An arginine near the N terminus of a bacterial triosephosphate isomerase lies within reach of both the first and third binding loops (CDR1 and CDR3) of the nanobody considered here. Around it, the target offers charged side chains, small nonpolar patches and exposed loop backbone.

The target sequence is: MSRRPLIAGNWKMNGLLADAIALAEGVAAKRKSQPDLACDMLVCPPFPLLGAVAAALAGSGVALGAQDCHAKVSGAHTGDTSPALLKDVGCSAVILGHSERRTDHAETDAQVKAKAAAAHAAGLLAIVCIGETLAQRDAGQTIDINKSQLKGSLPEGANADNTVIAYEPVWAIGTGRVATPEQAQEVHAAIRAELVKLIGESEAGKMRILYGGSMKPENAAQLIALPDVDGGLIGGAALKVEDFWAIARNCA

The starting nanobody is: AVQLQASGGGFVQPGGSLRLSCAASGFTSSNYLSNWFRQAPGKEREFVSEINNVLGATYYADSVKGRFTISRDNSKNTVYLQMNSLRAEDTATYYCAKIIYGKSKRKQITYWGQGTQVTVSS

Structure prediction before any mutation:
Amino acid sequence: MSRRPLIAGNWKMNGLLADAIALAEGVAAKRKSQPDLACDMLVCPPFPLLGAVAAALAGSGVALGAQDCHAKVSGAHTGDTSPALLKDVGCSAVILGHSERRTDHAETDAQVKAKAAAAHAAGLLAIVCIGETLAQRDAGQTIDINKSQLKGSLPEGANADNTVIAYEPVWAIGTGRVATPEQAQEVHAAIRAELVKLIGESEAGKMRILYGGSMKPENAAQLIALPDVDGGLIGGAALKVEDFWAIARNCA
Amino acid sequence: AVQLQASGGGFVQPGGSLRLSCAASGFTSSNYLSNWFRQAPGKEREFVSEINNVLGATYYADSVKGRFTISRDNSKNTVYLQMNSLRAEDTATYYCAKIIYGKSKRKQITYWGQGTQVTVSS
Repeated sequence: MSRRPLIAGNWKMNGLLADAIALAEGVAAKRKSQPDLACDMLVCPPFPLLGAVAAALAGSGVALGAQDCHAKVSGAHTGDTSPALLKDVGCSAVILGHSERRTDHAETDAQVKAKAAAAHAAGLLAIVCIGETLAQRDAGQTIDINKSQLKGSLPEGANADNTVIAYEPVWAIGTGRVATPEQAQEVHAAIRAELVKLIGESEAGKMRILYGGSMKPENAAQLIALPDVDGGLIGGAALKVEDFWAIARNCA
Repeated sequence: AVQLQASGGGFVQPGGSLRLSCAASGFTSSNYLSNWFRQAPGKEREFVSEINNVLGATYYADSVKGRFTISRDNSKNTVYLQMNSLRAEDTATYYCAKIIYGKSKRKQITYWGQGTQVTVSS
């Protein structure tokens, strides 16, 4: 089964307005320079930057996404952003259940599941993040944790058209420590096997599973060549046009 | 069997508009790109526009940007090309294509529709 890779740039809490526009314009220019690029490119800036980045990306072939959404359509949720608003300002995707939100904001599987369902209802691609901590990995719990988080976070109706899974080995995020290709493939394969149980063989075979650890220009080709790695959820390297582009070019 | 049916071509005066359609059937994957290409007599086939079926991101050749709009209706498995402010140089046979590919270009499969003629003349 052939899957089109996705290179998704999570800017996290980085960038001021001028920087964001320059980064988005630079990425757009690179994408335009190679019409036959063999992957999807997505950038996910902070909420206040969505409008400006949308304008910079328009017509470039680079998609826009958000870093979170609320599970409700509207209402008394001061400070939150609805999936409908994200769609309205130009987003086609949203990152949900990122490890930093699970850790720093105590987001649960149930909350992530509700957000993913709301994203689907608004016509957004849900990038559902799962992953074990170092302590859980050291305790031999890696596969069990990822299966549990996947089952708990994936809403009914999830399929390859509305959902992407991102595996985040939390111990490798932002640390410079890199999972071996064998470690990454082992967990990605286990995630796909669990998807077969949850959504059936056909949809599980089409669903993209992104590596969310430290993907860099130097290791991207090796990681993306793995059978069950279908791109990356990129952090630090997404903040520099040349690094993000170098990663995307490695899908060819 | 995979089939692409392009339609909507015709004869139009400069400054006019046309809307092309490309209906698809027989596809088992939604993870593909939809493209429009064109070929004028005696010239090479050239890229016009692209839309990502899943993410909706659009891409345009410089020669048509601002005048042409690609869109999709996934419920009908149909892609559209709205062509406004048409010029004589837009005269060509227009082809729709769908590109399904894996991690390398060697796994890229392109399906072509039959062409539809667009003629822009006074």

All structures and outcomes here are computed predictions, with no binding measurements behind them. Residues are numbered sequentially along each chain, not by an antibody scheme. Each variant is compared with the parent sequence, meaning the best design so far.

The first change, Y101R, replaces a CDR3 tyrosine that rests against target Arg4 and Ala38. For predicted binding, it is inconsequential, and the parent sequence stays. Arg101 contacts target Asp36 and hydrogen-bonds to the backbone of Leu37, but brings its positive charge close to Arg4. The gains and the repulsion may roughly cancel.

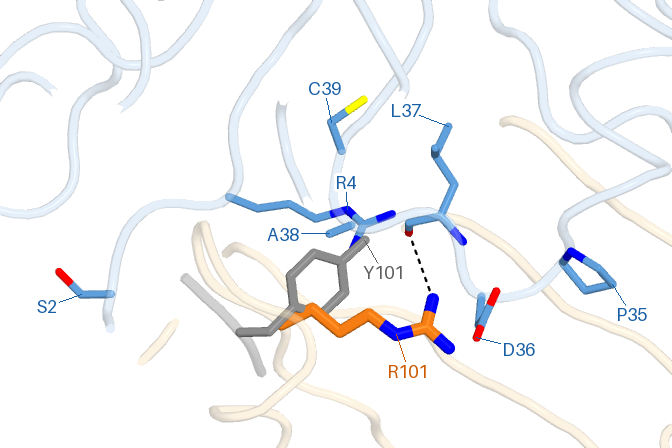
Y101R near target Arg4, Asp36, Leu37 and Ala38, with the old side chain gray, the new one orange and target residues blue. Only one of the repeated predictions is pictured each time, with dashes for its possible hydrogen bonds; only those that persist from model to model count as bonds in the text.

K103L alters a CDR3 lysine that hydrogen-bonds to the target backbone at Ile224, Leu226 and Val229. This variant is a weaker predicted binder than the parent sequence. Leu103 only grazes target Met1, and the nanobody shifts position. A leucine side chain cannot donate hydrogen bonds, so the change probably removes an anchor.

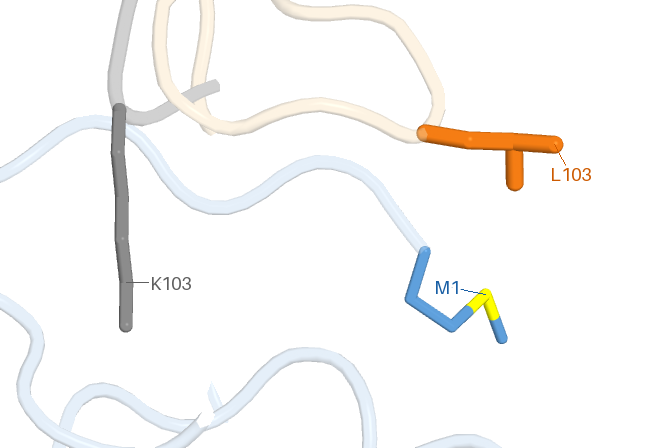
K103L near target Met1, with the old binder overlaid on the new pose.

In CDR1, N31Q lengthens an asparagine that only brushes target Arg3, Arg4, Asp40 and Arg208. Predicted binding improves, and the change is carried forward. Gln31 hydrogen-bonds to the backbone of target Lys206 and lies against Arg208, suggesting that the extra methylene brings the amide within reach. Elsewhere, binder Lys103 gains a salt bridge to target Asp230, and binder Tyr101 meets target Asp36.

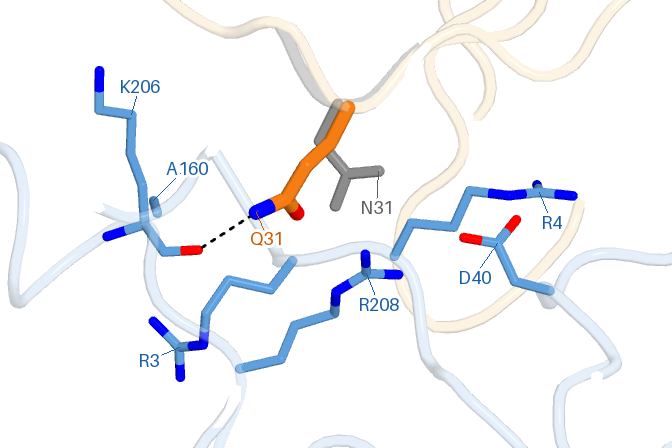
N31Q among target Arg3, Arg4, Asp40, Lys206 and Arg208.

L33W enlarges a CDR1 leucine that sits against target Arg4. The change is harmful to predicted binding and is dropped. Trp33 hydrogen-bonds to target Asp40 and contacts Gly61. However, binder Glu50 loses its salt bridge to target Arg31, and binder Tyr101 loses its packing against target Asp36 and Ala38. The bulky ring seems to make its contacts at its neighbors' expense.

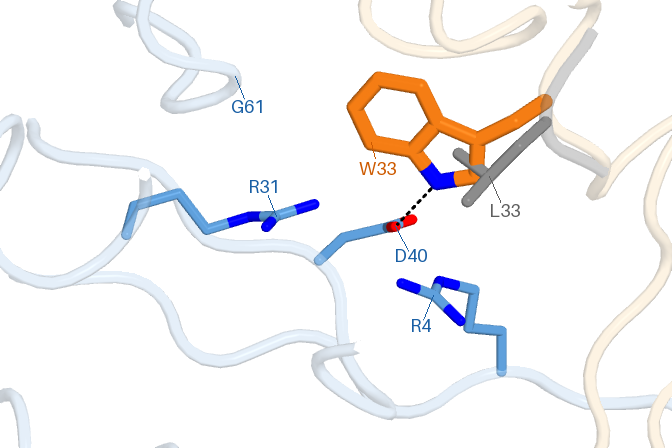
L33W with target Arg4, Arg31, Asp40 and Gly61.

In CDR2, N52Q extends an asparagine that hydrogen-bonds to target Asp40. The variant is expected to bind more weakly than the parent sequence. Gln52 bonds to the backbone of target Gly61 instead, so the longer side chain probably carries its amide past the better partner.

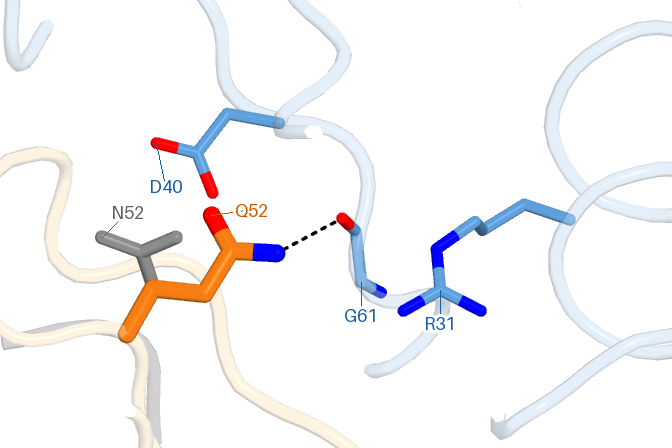
N52Q with target Arg31, Asp40 and Gly61.

N52Y replaces the same partner of target Asp40 with an aromatic residue. Predicted binding suffers greatly. The nanobody can no longer be placed reliably on the target, so there are no new contacts to interpret, though the ring may simply be too large for this space.

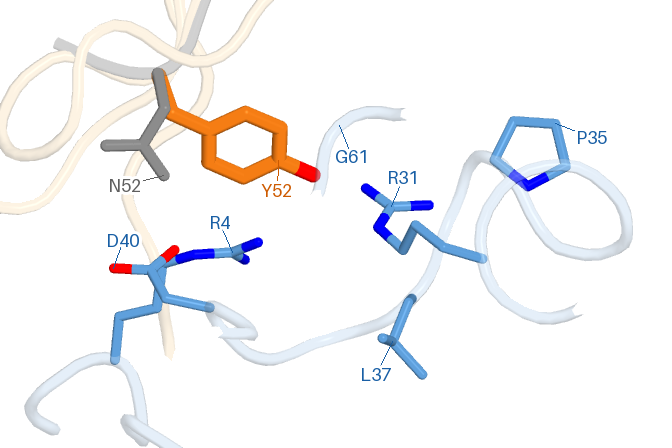
The N52Y variant overlaid on the earlier pose, near target Arg4, Arg31, Asp40 and Gly61.

N52D keeps the size of the asparagine but exchanges its amide, which bonds to target Asp40, for a carboxylate. This is harmful to modelled binding, and Asn52 stays. Asp52 puts a negative charge beside that of target Asp40. Together, these substitutions suggest that the position needs a short, neutral hydrogen-bond donor.

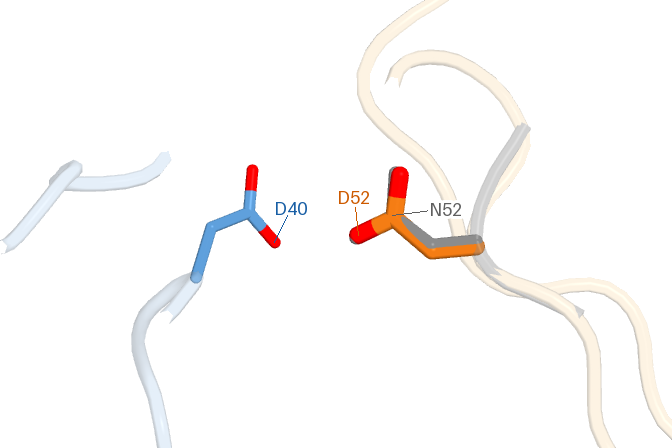
N52D beside target Asp40.

Q31Y replaces the CDR1 glutamine that reaches the target's Lys206 backbone and Arg208. The result is a weaker predicted binder, so Gln31 is retained. Tyr31 keeps the hydrogen bond and spreads across target Arg3, Arg4, Lys206 and Arg208, while binder Lys103 loses packing against target Ile224. Glutamine may offer the reach that asparagine lacks without the disruptive bulk of a ring.

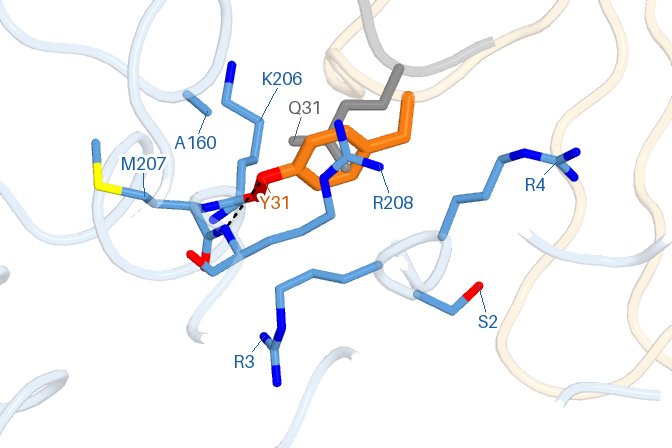
Q31Y among target Arg3, Arg4, Lys206 and Arg208.

V54I adds a carbon to a CDR2 valine that contacts Leu125, on a target strand. Computed binding improves, and this variant becomes the parent sequence. Ile54 still rests on Leu125, and binder Leu55 now joins it, although binder Tyr101 loses contact with target Asp36. Fuller coverage of a hydrophobic patch is the likely benefit.

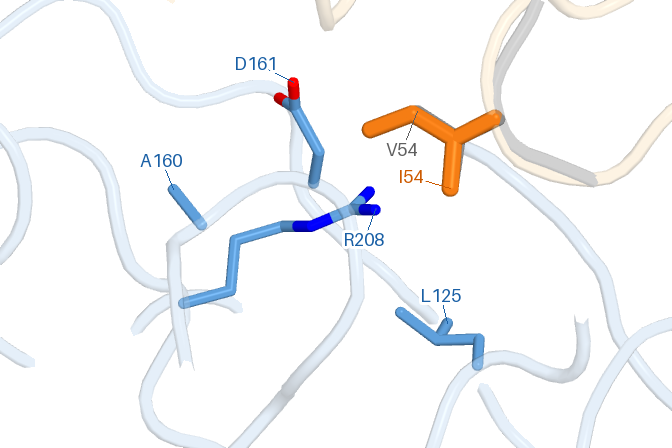
V54I with target Leu125, Ala160, Asp161 and Arg208.

N52Y is now made in the sequence carrying Ile54, again replacing the asparagine bonded to target Asp40. It is very harmful to predicted binding. Once more no reliable pose emerges, which suggests that the nearby isoleucine does nothing to make room for a ring.

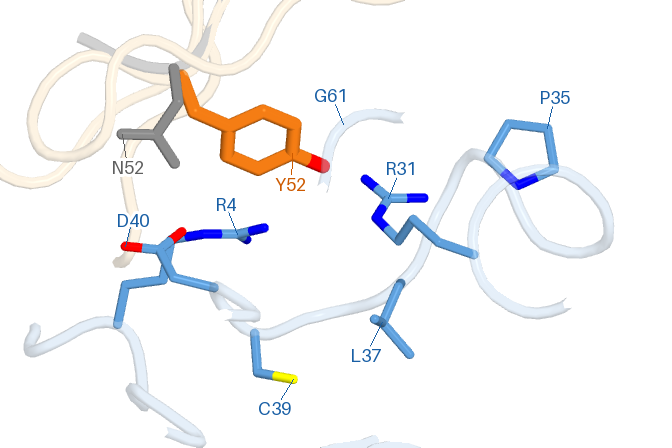
The N52Y variant overlaid on the earlier pose, near target Arg31, Cys39, Asp40 and Gly61.

G102D puts an acidic side chain on a CDR3 glycine that lightly touches target Ser2, Arg3, Pro5 and Ala38. This variant is a far stronger predicted binder and becomes the parent sequence. Asp102 itself only grazes target Met1, so its own contacts do not explain the gain. Binder Tyr101, however, adds a backbone hydrogen bond to target Ser2 and packing against Pro5, while binder Ile54 reaches target Asp161. Aspartate is less flexible than glycine and may settle the loop into a useful shape. Its charge may also suit the target's basic N terminus.

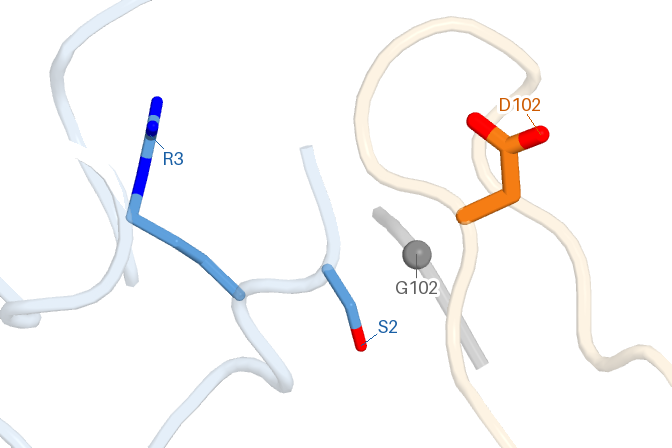
G102D near target Ser2 and Arg3.

Y101D removes the neighboring tyrosine, which now lies against target Arg4, Pro5 and Ala38 and hydrogen-bonds to Ser2 and the Cys251 backbone. Predicted binding suffers, and the tyrosine stays. Asp101 forms a salt bridge with target Arg4 but gives up Pro5 and Cys251. Binder Lys103 also loses contacts, including its salt bridge to target Asp230. The new charge pair apparently cannot replace what a long side chain supplies.

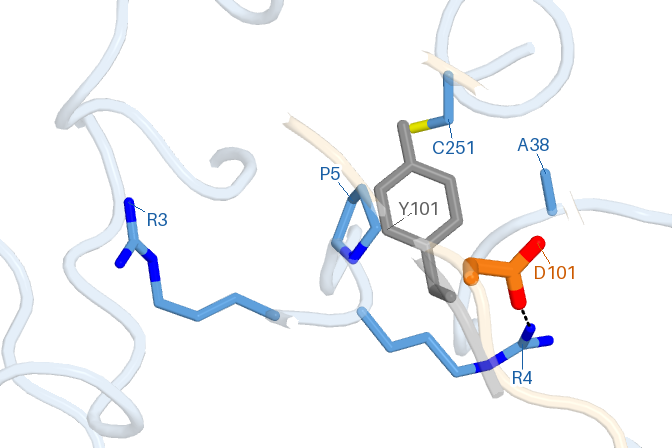
Y101D with target Arg4, Pro5, Ala38 and Cys251.

S29F enlarges a CDR1 serine in faint contact with target Ser2 and Lys206. For predicted binding, the change is inconsequential, and it is not kept. Phe29 leans on target Ser2 and small contacts appear elsewhere, but binder Thr58 loses its backbone hydrogen bond to target Ser60, perhaps an even trade.

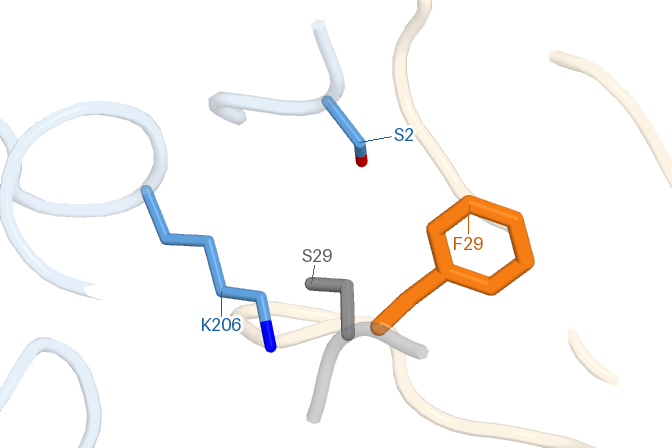
S29F near target Ser2 and Lys206.

T58K alters a CDR2 threonine whose backbone pairs with that of target Ser60 and Gly61. The variant is predicted to bind comparably to the parent sequence, which stays. Lys58 makes the same hydrogen bonds, presumably because they do not involve the side chain.

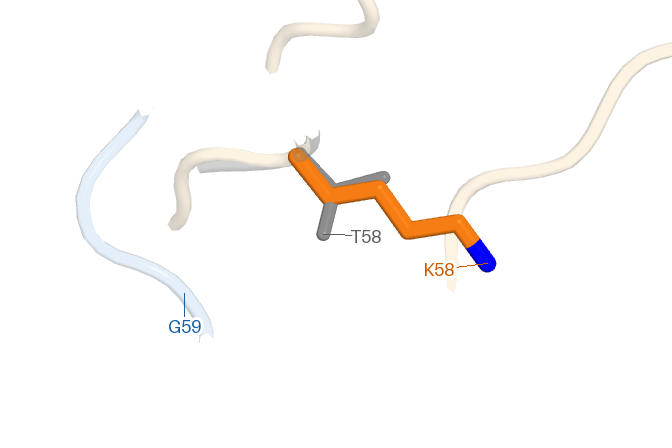
T58K near target Gly59.

I100V trims a CDR3 isoleucine that scarcely reaches target Ser2. Modelled binding is essentially unaffected, and the change is not adopted. Val100 makes the same glancing contact, so the missing carbon probably contributes little to the interface.

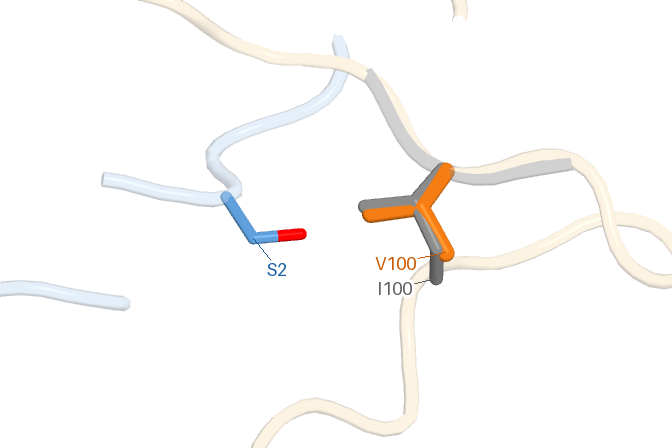
I100V near target Ser2.

The best design carries N31Q, V54I and G102D. It is predicted to bind far better than the starting nanobody, with a confidently modelled interface.

Its sequence is: AVQLQASGGGFVQPGGSLRLSCAASGFTSSQYLSNWFRQAPGKEREFVSEINNILGATYYADSVKGRFTISRDNSKNTVYLQMNSLRAEDTATYYCAKIIYDKSKRKQITYWGQGTQVTVSS

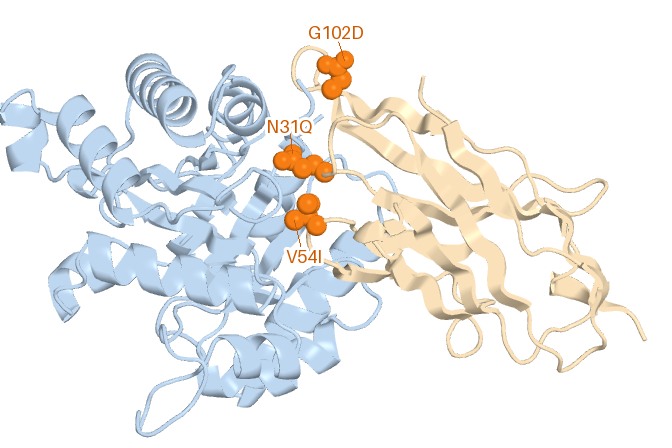
The final complex, with the target pale blue, the binder pale orange and the side chains changed by N31Q, V54I and G102D as orange spheres.

Against this target, the predictions favor polar side chains of closely matched length. Binder Gln31 reaches the target backbone at Arg4 and Lys206, binder Asn52 pairs with target Asp40, and binder Lys103 ties into target Asp230 and the backbone just before it. Nonpolar packing complements these bonds, with binder Ile54 and Leu55 covering target Leu125, and binder Leu33 and Tyr101 resting on target Arg4. Position 101 appears to need a long side chain, since arginine is tolerated in the starting design. At position 102, aspartate is strongly favored over glycine, probably for indirect reasons.

Binder positions 29, 58 and 100 tolerate the changes tried. The predictions disfavor aromatic bulk at 31, 33 and especially 52, extra length or negative charge at 52, aspartate at 101, and a nonpolar replacement for Lys103. A new hydrogen bond or salt bridge should always be weighed against the contacts it displaces.